Target, DamX from *Pseudomonas fluorescens* (possibly one domain of it): MTVAKAAGGSWYAGQPTGNYVVQILGTSSESAAQNFVKEQGGEYRYFKKVLNGKPLYVITYGNFANRDAAVSAIKALPAKVQAGKPWPRTVASVQQELATTR
Starting binder, a 75-residue minibinder: MSALEIFRRGLRARKNGESELRFRLSKNLTVIVRIFRKTNTYDVIWERGDEIIHYFADVDDEKFLEVLLHHVPPQ

This is the structural model for those sequences.
Amino acid sequence: MTVAKAAGGSWYAGQPTGNYVVQILGTSSESAAQNFVKEQGGEYRYFKKVLNGKPLYVITYGNFANRDAAVSAIKALPAKVQAGKPWPRTVASVQQELATTR
Amino acid sequence: MSALEIFRRGLRARKNGESELRFRLSKNLTVIVRIFRKTNTYDVIWERGDEIIHYFADVDDEKFLEVLLHHVPPQ
């Protein structure tokens, strides 16, 4: 099971599709994404995708049962993180993005 | 091209069934808007040269305008 690209992508596949995550930012630098997740801690994770032929690393926060919970969590994030304009999106949307079906 | 003009063009594209728009904001900066009619959502991408410098996925109309106002330089 871990063979199926456990580097972020498989976690999202295992979550209820109706749940929400908060998208924090996207970056072309994997080291920047890794450092961000390491420095911010346990509820942050990232996944890799290819967009327009280029690698892109997308950081998300949390796993929430509904949109209101995700919105409330945004308000509790550090001010520097909130300045990046994080927003809730469904796990289904992330799964579709990873599968390139969106 | 202003943030508001891009926003209005994106709304028109959704009504017209277009799926992608590209706006060259300067010599080295392009905004790409992808439109998803099934969900009434957008992906908004800023490319500087060959790099993606901002990426917003699965945003609704309100968030679409917000990120444009925040990241498209004033004219």

DamX is a bacterial cell-division protein. Everything below, structures and outcomes alike, was computed by a structure prediction model; nothing was measured in the lab.

The site on DamX had three neighbouring parts. Target Leu51, Leu56 and Val58 formed a greasy patch, with Lys49, Lys54 and Glu97 close by. Target Lys85 and Trp87 offered a positive charge beside a large aromatic ring. Target Arg89, Ser93 and Arg102 made a polar, largely positive edge.

In the starting model, binder Ile45, Ile52 and Tyr55 covered the greasy patch. Phe56, Val59, Lys63, Glu66 and His70 lay around target Lys85 and Trp87, while Phe36, Asp43 and Asp58 faced the polar edge. Each mutant below was compared with the baseline, the best design up to that point.

## Mutant 1: Tyr55Arg + Val59Tyr

In the baseline, binder Tyr55 packed against target Leu51, Leu56 and Val58 and hydrogen-bonded to target Lys49 and Glu97. Binder Val59 packed against target Trp87. The double substitution brought a large predicted loss, and the baseline stayed. The model placed neither new side chain reliably. Arginine has no aromatic ring and adds positive charge near target Lys49, which probably suited this spot poorly; the share due to Tyr59 is unknown.

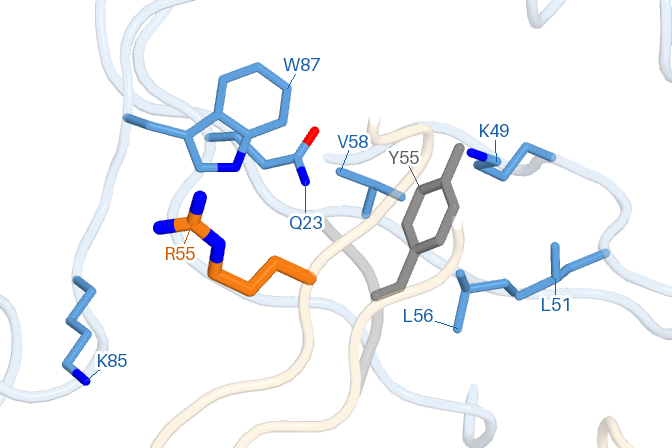
Tyr55Arg, with the old side chain in gray, the new one in orange and target residues, including Lys49, Leu56 and Trp87, in blue. In every panel, a dashed line is a polar contact in that particular model; a bond that most other predictions lack is treated as absent in the text.

## Mutant 2: Phe36His + Ala57Gly

Binder Phe36 packed on target Arg102, and the backbone of binder Ala57 hydrogen-bonded to target Trp87. This mutant was expected to be a weaker binder than the baseline, which was kept. Neither new residue had a dependable position, so the contacts did not show which substitution mattered.

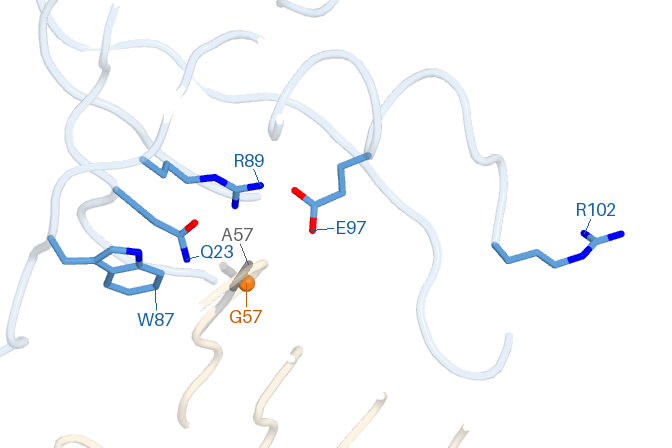
Ala57Gly, with target residues including Trp87, Arg89 and Arg102.

## Mutant 3: Asp58Pro + Asp60Pro

Binder Asp58 lay against target Arg89 and Ser93 and hydrogen-bonded to Ser93. Binder Asp60, in a loop, only grazed target Arg67. The pair was predicted to destabilize the complex severely, leaving the baseline unchanged. The prolines could not be located with confidence. Proline's side chain cannot replace aspartate's hydrogen bond or charge, a likely part of the cost at position 58.

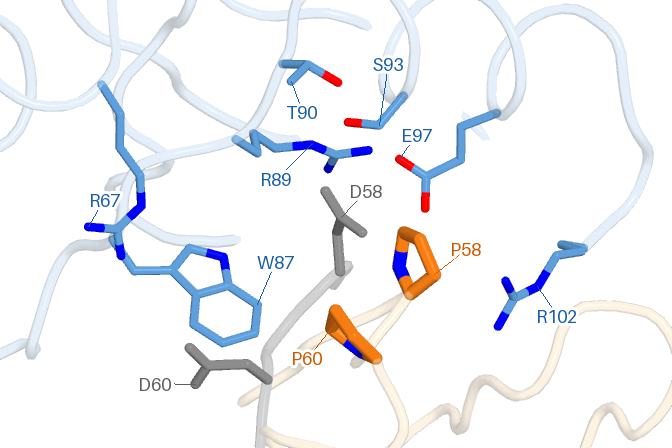
Asp58Pro + Asp60Pro, with target residues including Arg67, Arg89 and Ser93.

## Mutant 4: Glu51Thr + Ile52Val

Binder Glu51 made slight contact with target Ser28, while binder Ile52 packed on target Leu51 and Leu56. The mutant scored far below the baseline, which was retained. The new contacts were too uncertain to read. Valine is smaller than isoleucine and may have filled the greasy patch less well, but the loss could equally have come from Thr51.

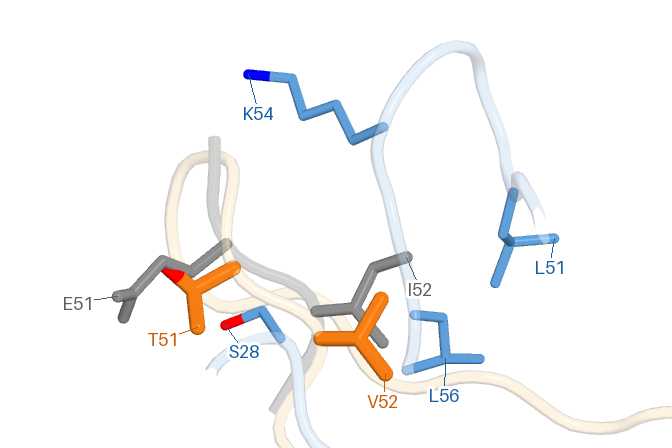
Glu51Thr + Ile52Val, with target Ser28, Leu51, Lys54 and Leu56.

## Mutant 5: Phe36His

Here the position 36 substitution from Mutant 2 was tested alone, replacing the phenylalanine that packed on target Arg102. The modelled interaction got weaker, and the baseline stood. His36 was therefore enough for a predicted loss without Gly57. Its placement was unclear, and the contacts did not explain the result.

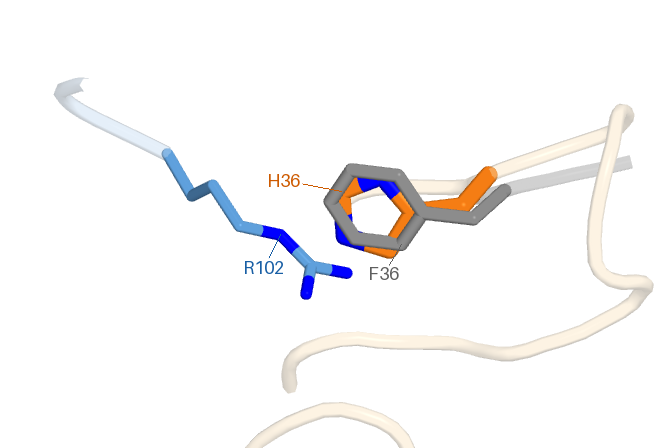
Phe36His, with target Arg102.

## Mutant 6: Phe36Lys

The same phenylalanine, packed on target Arg102, was now exchanged for lysine. The prediction was essentially level with the baseline, which was not replaced. Lys36 held no lasting contact with the target. Elsewhere, binder Asp58 gained a salt bridge with target Arg89 but lost its packing on Ser93. That new charge pairing may have offset the lost packing; either way, an aromatic ring did not appear essential at position 36.

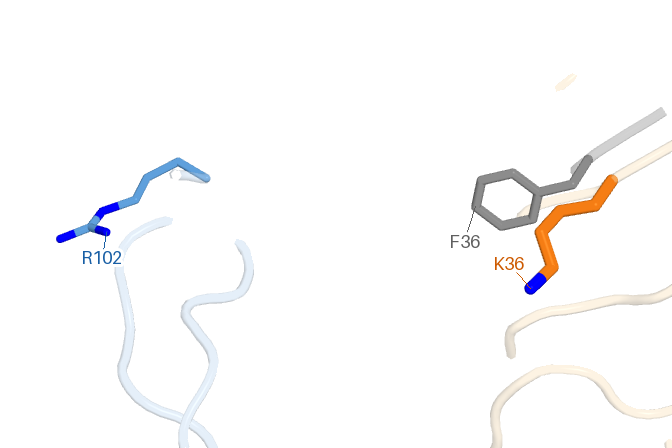
Phe36Lys, with target Arg102.

## Mutant 7: Tyr55Phe + Asp58Phe

Binder Tyr55 combined packing on the greasy patch with hydrogen bonds to target Lys49 and Glu97; binder Asp58 hydrogen-bonded to target Ser93. Together the two phenylalanines gave a large predicted loss, and the baseline remained. Neither ring was confidently placed. Phenylalanine keeps an aromatic ring but cannot make side-chain hydrogen bonds, so lost polar contacts are a reasonable explanation at both positions.

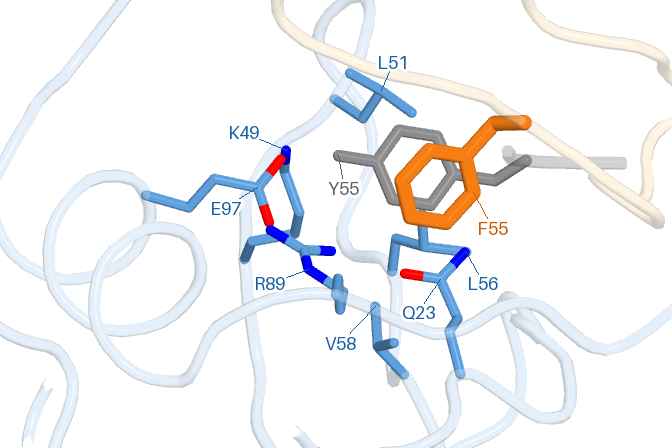
Tyr55Phe, with target residues including Lys49, Leu56 and Glu97.

## Mutant 8: Glu51Gln + Tyr55His

Binder Glu51 lightly touched target Ser28, and Tyr55 made the packing and hydrogen bonds already described. This mutant was expected to be a much weaker binder, so the baseline carried on. No trustworthy contacts emerged for either new residue. Histidine's ring is smaller than tyrosine's and lacks the hydroxyl, a probable drawback, though Gln51 may have contributed.

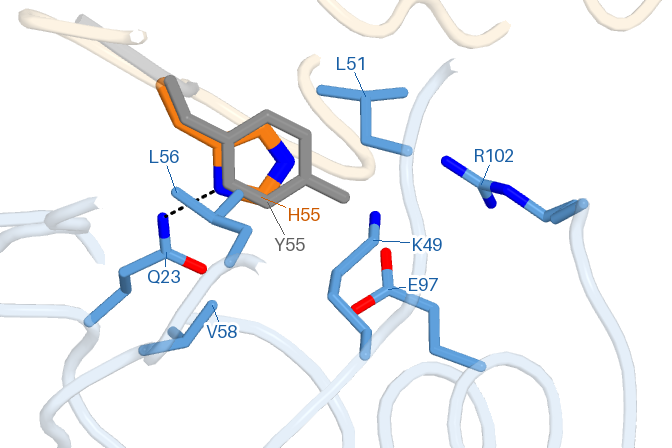
Tyr55His, with target residues including Lys49, Leu51 and Glu97.

## Mutant 9: Arg22Lys + Arg34Ile

Binder Arg22 brushed target Asn52, and binder Arg34 lay at the fringe of target Leu51 and Arg102. The double substitution scored above the baseline and became the new one. Lys22 had no lasting target contact, and Ile34 only skimmed Leu51. Around them, the backbone of Asp58 gained a hydrogen bond to target Trp87, Phe56 packed on Lys85 and Asp60 packed on Trp87, while Glu47 lost its hydrogen bond to Asn52. Removing a positive charge near target Arg102 may have helped, but the two substitutions were not separated.

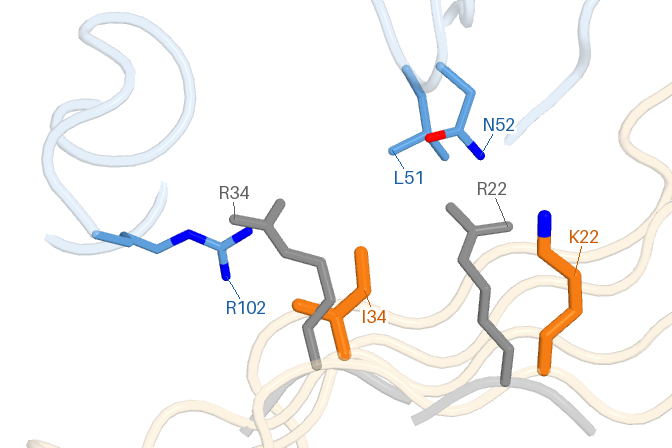
Arg22Lys + Arg34Ile, with target Leu51, Asn52 and Arg102.

## Mutant 10: Asp58Lys + Asp60Ala

In the new baseline, binder Asp58 hydrogen-bonded to target Ser93 through its side chain and to Trp87 through its backbone. Asp60 packed on Trp87. The pair was predicted to destabilize the complex strongly, and the baseline was kept. The model gave no clear position for Lys58 or Ala60. Lysine puts a positive charge near target Arg89 and Arg102, so repulsion is a likely factor.

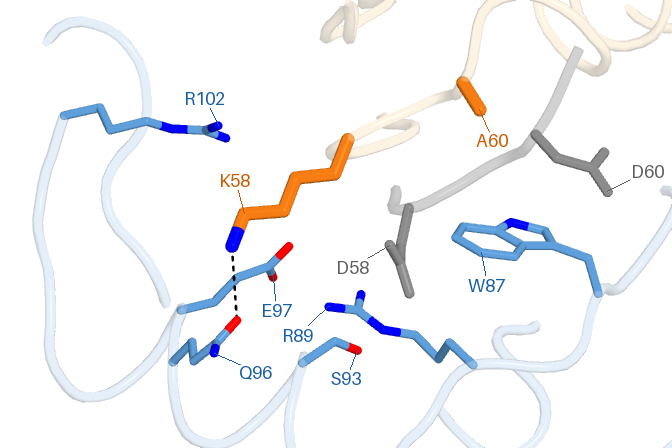
Asp58Lys + Asp60Ala, with target residues including Trp87, Arg89 and Ser93.

## Mutant 11: Asp58Glu + Glu66Asp

Binder Asp58 had the same contacts as in Mutant 10's baseline, and binder Glu66 formed a salt bridge with target Lys85. Although both substitutions preserved charge, the modelled interaction became far weaker. The baseline did not change. The new contacts were unresolved. Glutamate is longer than aspartate and aspartate shorter than glutamate, so side-chain length may matter at one or both sites.

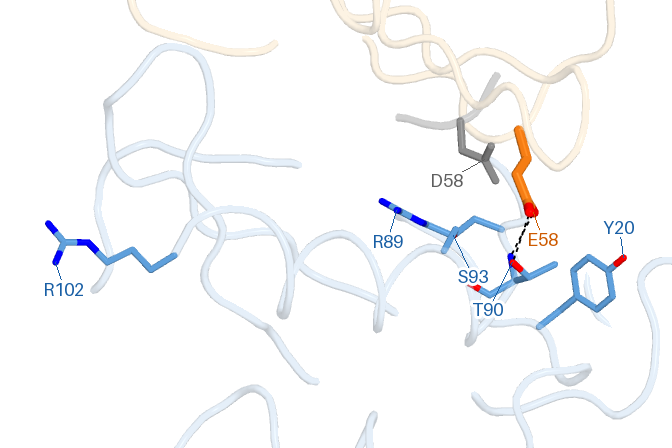
Asp58Glu, with target residues including Arg89, Ser93 and Arg102.

## Mutant 12: Thr41Leu

Binder Thr41 had no lasting contact with the target. Its replacement by leucine gave a predicted gain, and this mutant became the baseline. Leu41 made no lasting contact either. Elsewhere, Asp58 gained salt bridges with target Arg89 and Arg102, while Lys63 and His70 lost hydrogen bonds to the target's backbone. The stronger charge pairing may have contributed, but the contacts do not show how residue 41 caused it.

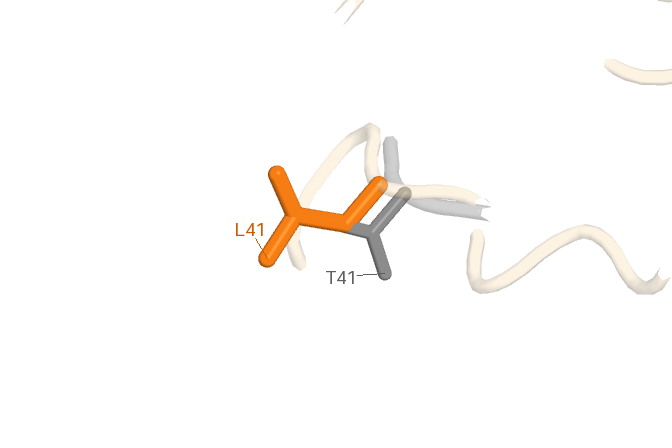
Thr41Leu, with no target residue close enough to be drawn.

## Mutant 13: Phe56His + Lys63His

Binder Phe56 packed on target Lys85, and binder Lys63 packed on target Trp87. With histidine at both positions, the mutant scored far below the baseline, which stayed in place. Both histidines hydrogen-bonded to the backbone of Lys85 and packed nearby. At the polar edge, however, Phe36, Asp43 and Asp58 all lost contact with target Arg102. Losing two salt bridges there is a plausible reason that the local gains did not pay.

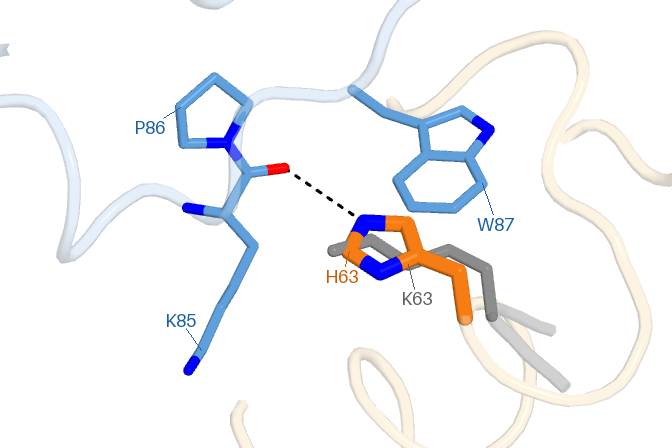
Lys63His, with target Lys85, Pro86 and Trp87.

## Mutant 14: Glu51Tyr

Binder Glu51 still made only slight contact with target Ser28. Changing it alone to tyrosine produced a large predicted loss, and the baseline held. Tyr51 had no reliable pose. The lost negative charge may have mattered, although Glu51's few contacts do not account for so large an effect.

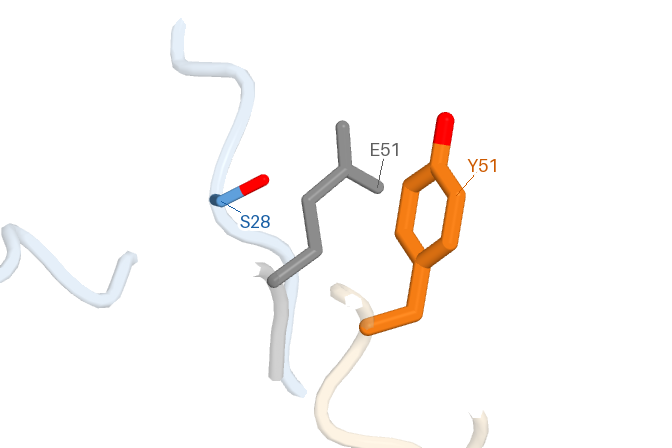
Glu51Tyr, with target Ser28.

## Mutant 15: Phe56Asn + Lys63Phe

The same two positions as in Mutant 13 were changed again: Phe56, packed on target Lys85, and Lys63, packed on Trp87. This version was predicted to stabilize the complex and became the baseline. Asn56 lay loosely near target Gln23, Gly84 and Lys85, while Phe63 packed on both Lys85 and Trp87. Tyr55 also gained packing on Glu97 and a hydrogen bond to Arg102, though Ile52 lost its packing on Leu51. Aromatic packing by Phe63 probably suited this surface, but Asn56's share was not isolated.

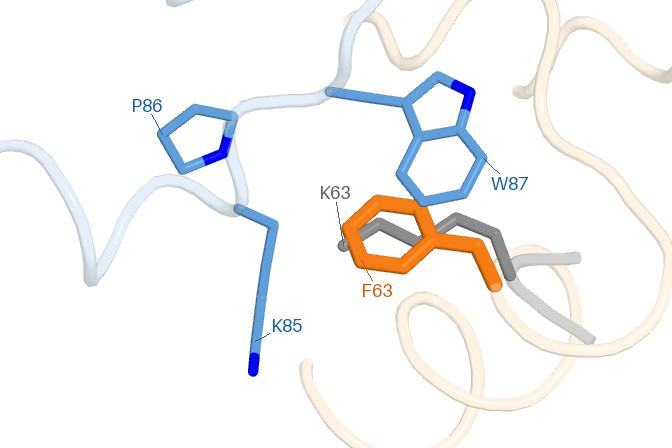
Lys63Phe, with target Lys85, Pro86 and Trp87.

## Mutant 16: Phe36Trp + Asp58Gly

Binder Phe36 packed on target Arg102. Binder Asp58 now had salt bridges with Arg89 and Arg102, plus hydrogen bonds to Ser93 and, through its backbone, Trp87. The mutant was expected to bind far more weakly, and the baseline was retained. The positions of the new residues were uncertain. Glycine has no side chain to supply those salt bridges, a likely major cost, but Trp36 may have added to it.

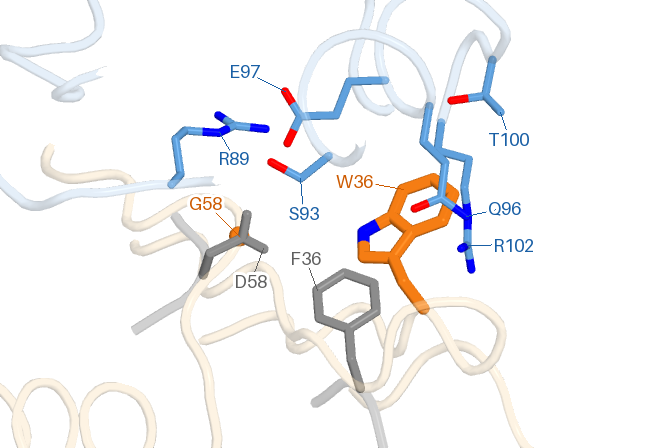
Phe36Trp + Asp58Gly, with target residues including Arg89, Ser93 and Arg102.

## Mutant 17: Asp43Trp

Binder Asp43 formed a salt bridge with target Arg102, despite sitting near the like-charged Glu97. The tryptophan substitution caused a large predicted loss, so the baseline was unchanged. Trp43 packed on Glu97, but the salt bridge was gone, and Phe36, Tyr55 and Asp58 also lost their contacts with Arg102. Neutral tryptophan could not replace the aspartate's charge, the likeliest reason for the loss.

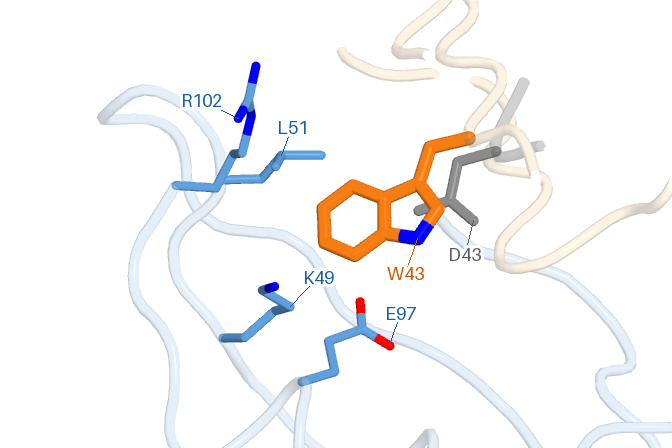
Asp43Trp, with target Lys49, Leu51, Glu97 and Arg102.

## The final design and what this target wants

The best design overall was Mutant 15, which carried Arg22Lys + Arg34Ile + Thr41Leu + Phe56Asn + Lys63Phe. It was predicted to be a far stronger binder than the starting design.

Final binder: MSALEIFRRGLRARKNGESELKFRLSKNLTVIVIIFRKTNLYDVIWERGDEIIHYNADVDDEFFLEVLLHHVPPQ

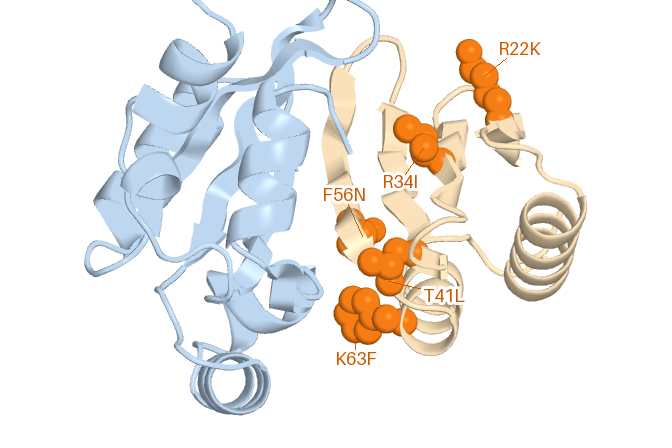
The whole final complex, with the target in pale blue, the binder in pale orange and the side chains that differ from the start as orange spheres.

The predictions favor acidic side chains facing target Arg89 and Arg102. Asp43 is the clearest case, since Trp43 alone was costly. At position 58, proline, phenylalanine, lysine, glutamate and glycine all accompanied large losses, which favors aspartate specifically, though each came with a second substitution.

Against the greasy patch, they favor Tyr55, which both packs and hydrogen-bonds. Arginine, phenylalanine and histidine all fared badly there, again only in pairs. Ile52 is worth keeping, but the evidence against valine is confounded in the same way.

Near target Lys85 and Trp87, an aromatic Phe63 looks favorable together with Asn56, while histidine at both positions does not. Glu66 offers a salt bridge to Lys85; shortening it was tested only alongside Asp58Glu.

Position 36 is more tolerant: lysine matched phenylalanine, but histidine was worse. Glu51 should be left alone despite its few contacts, as tyrosine there was harmful by itself. Finally, the Thr41Leu gain shows that residues outside the direct interface can matter in these predictions, even when the contacts do not explain why.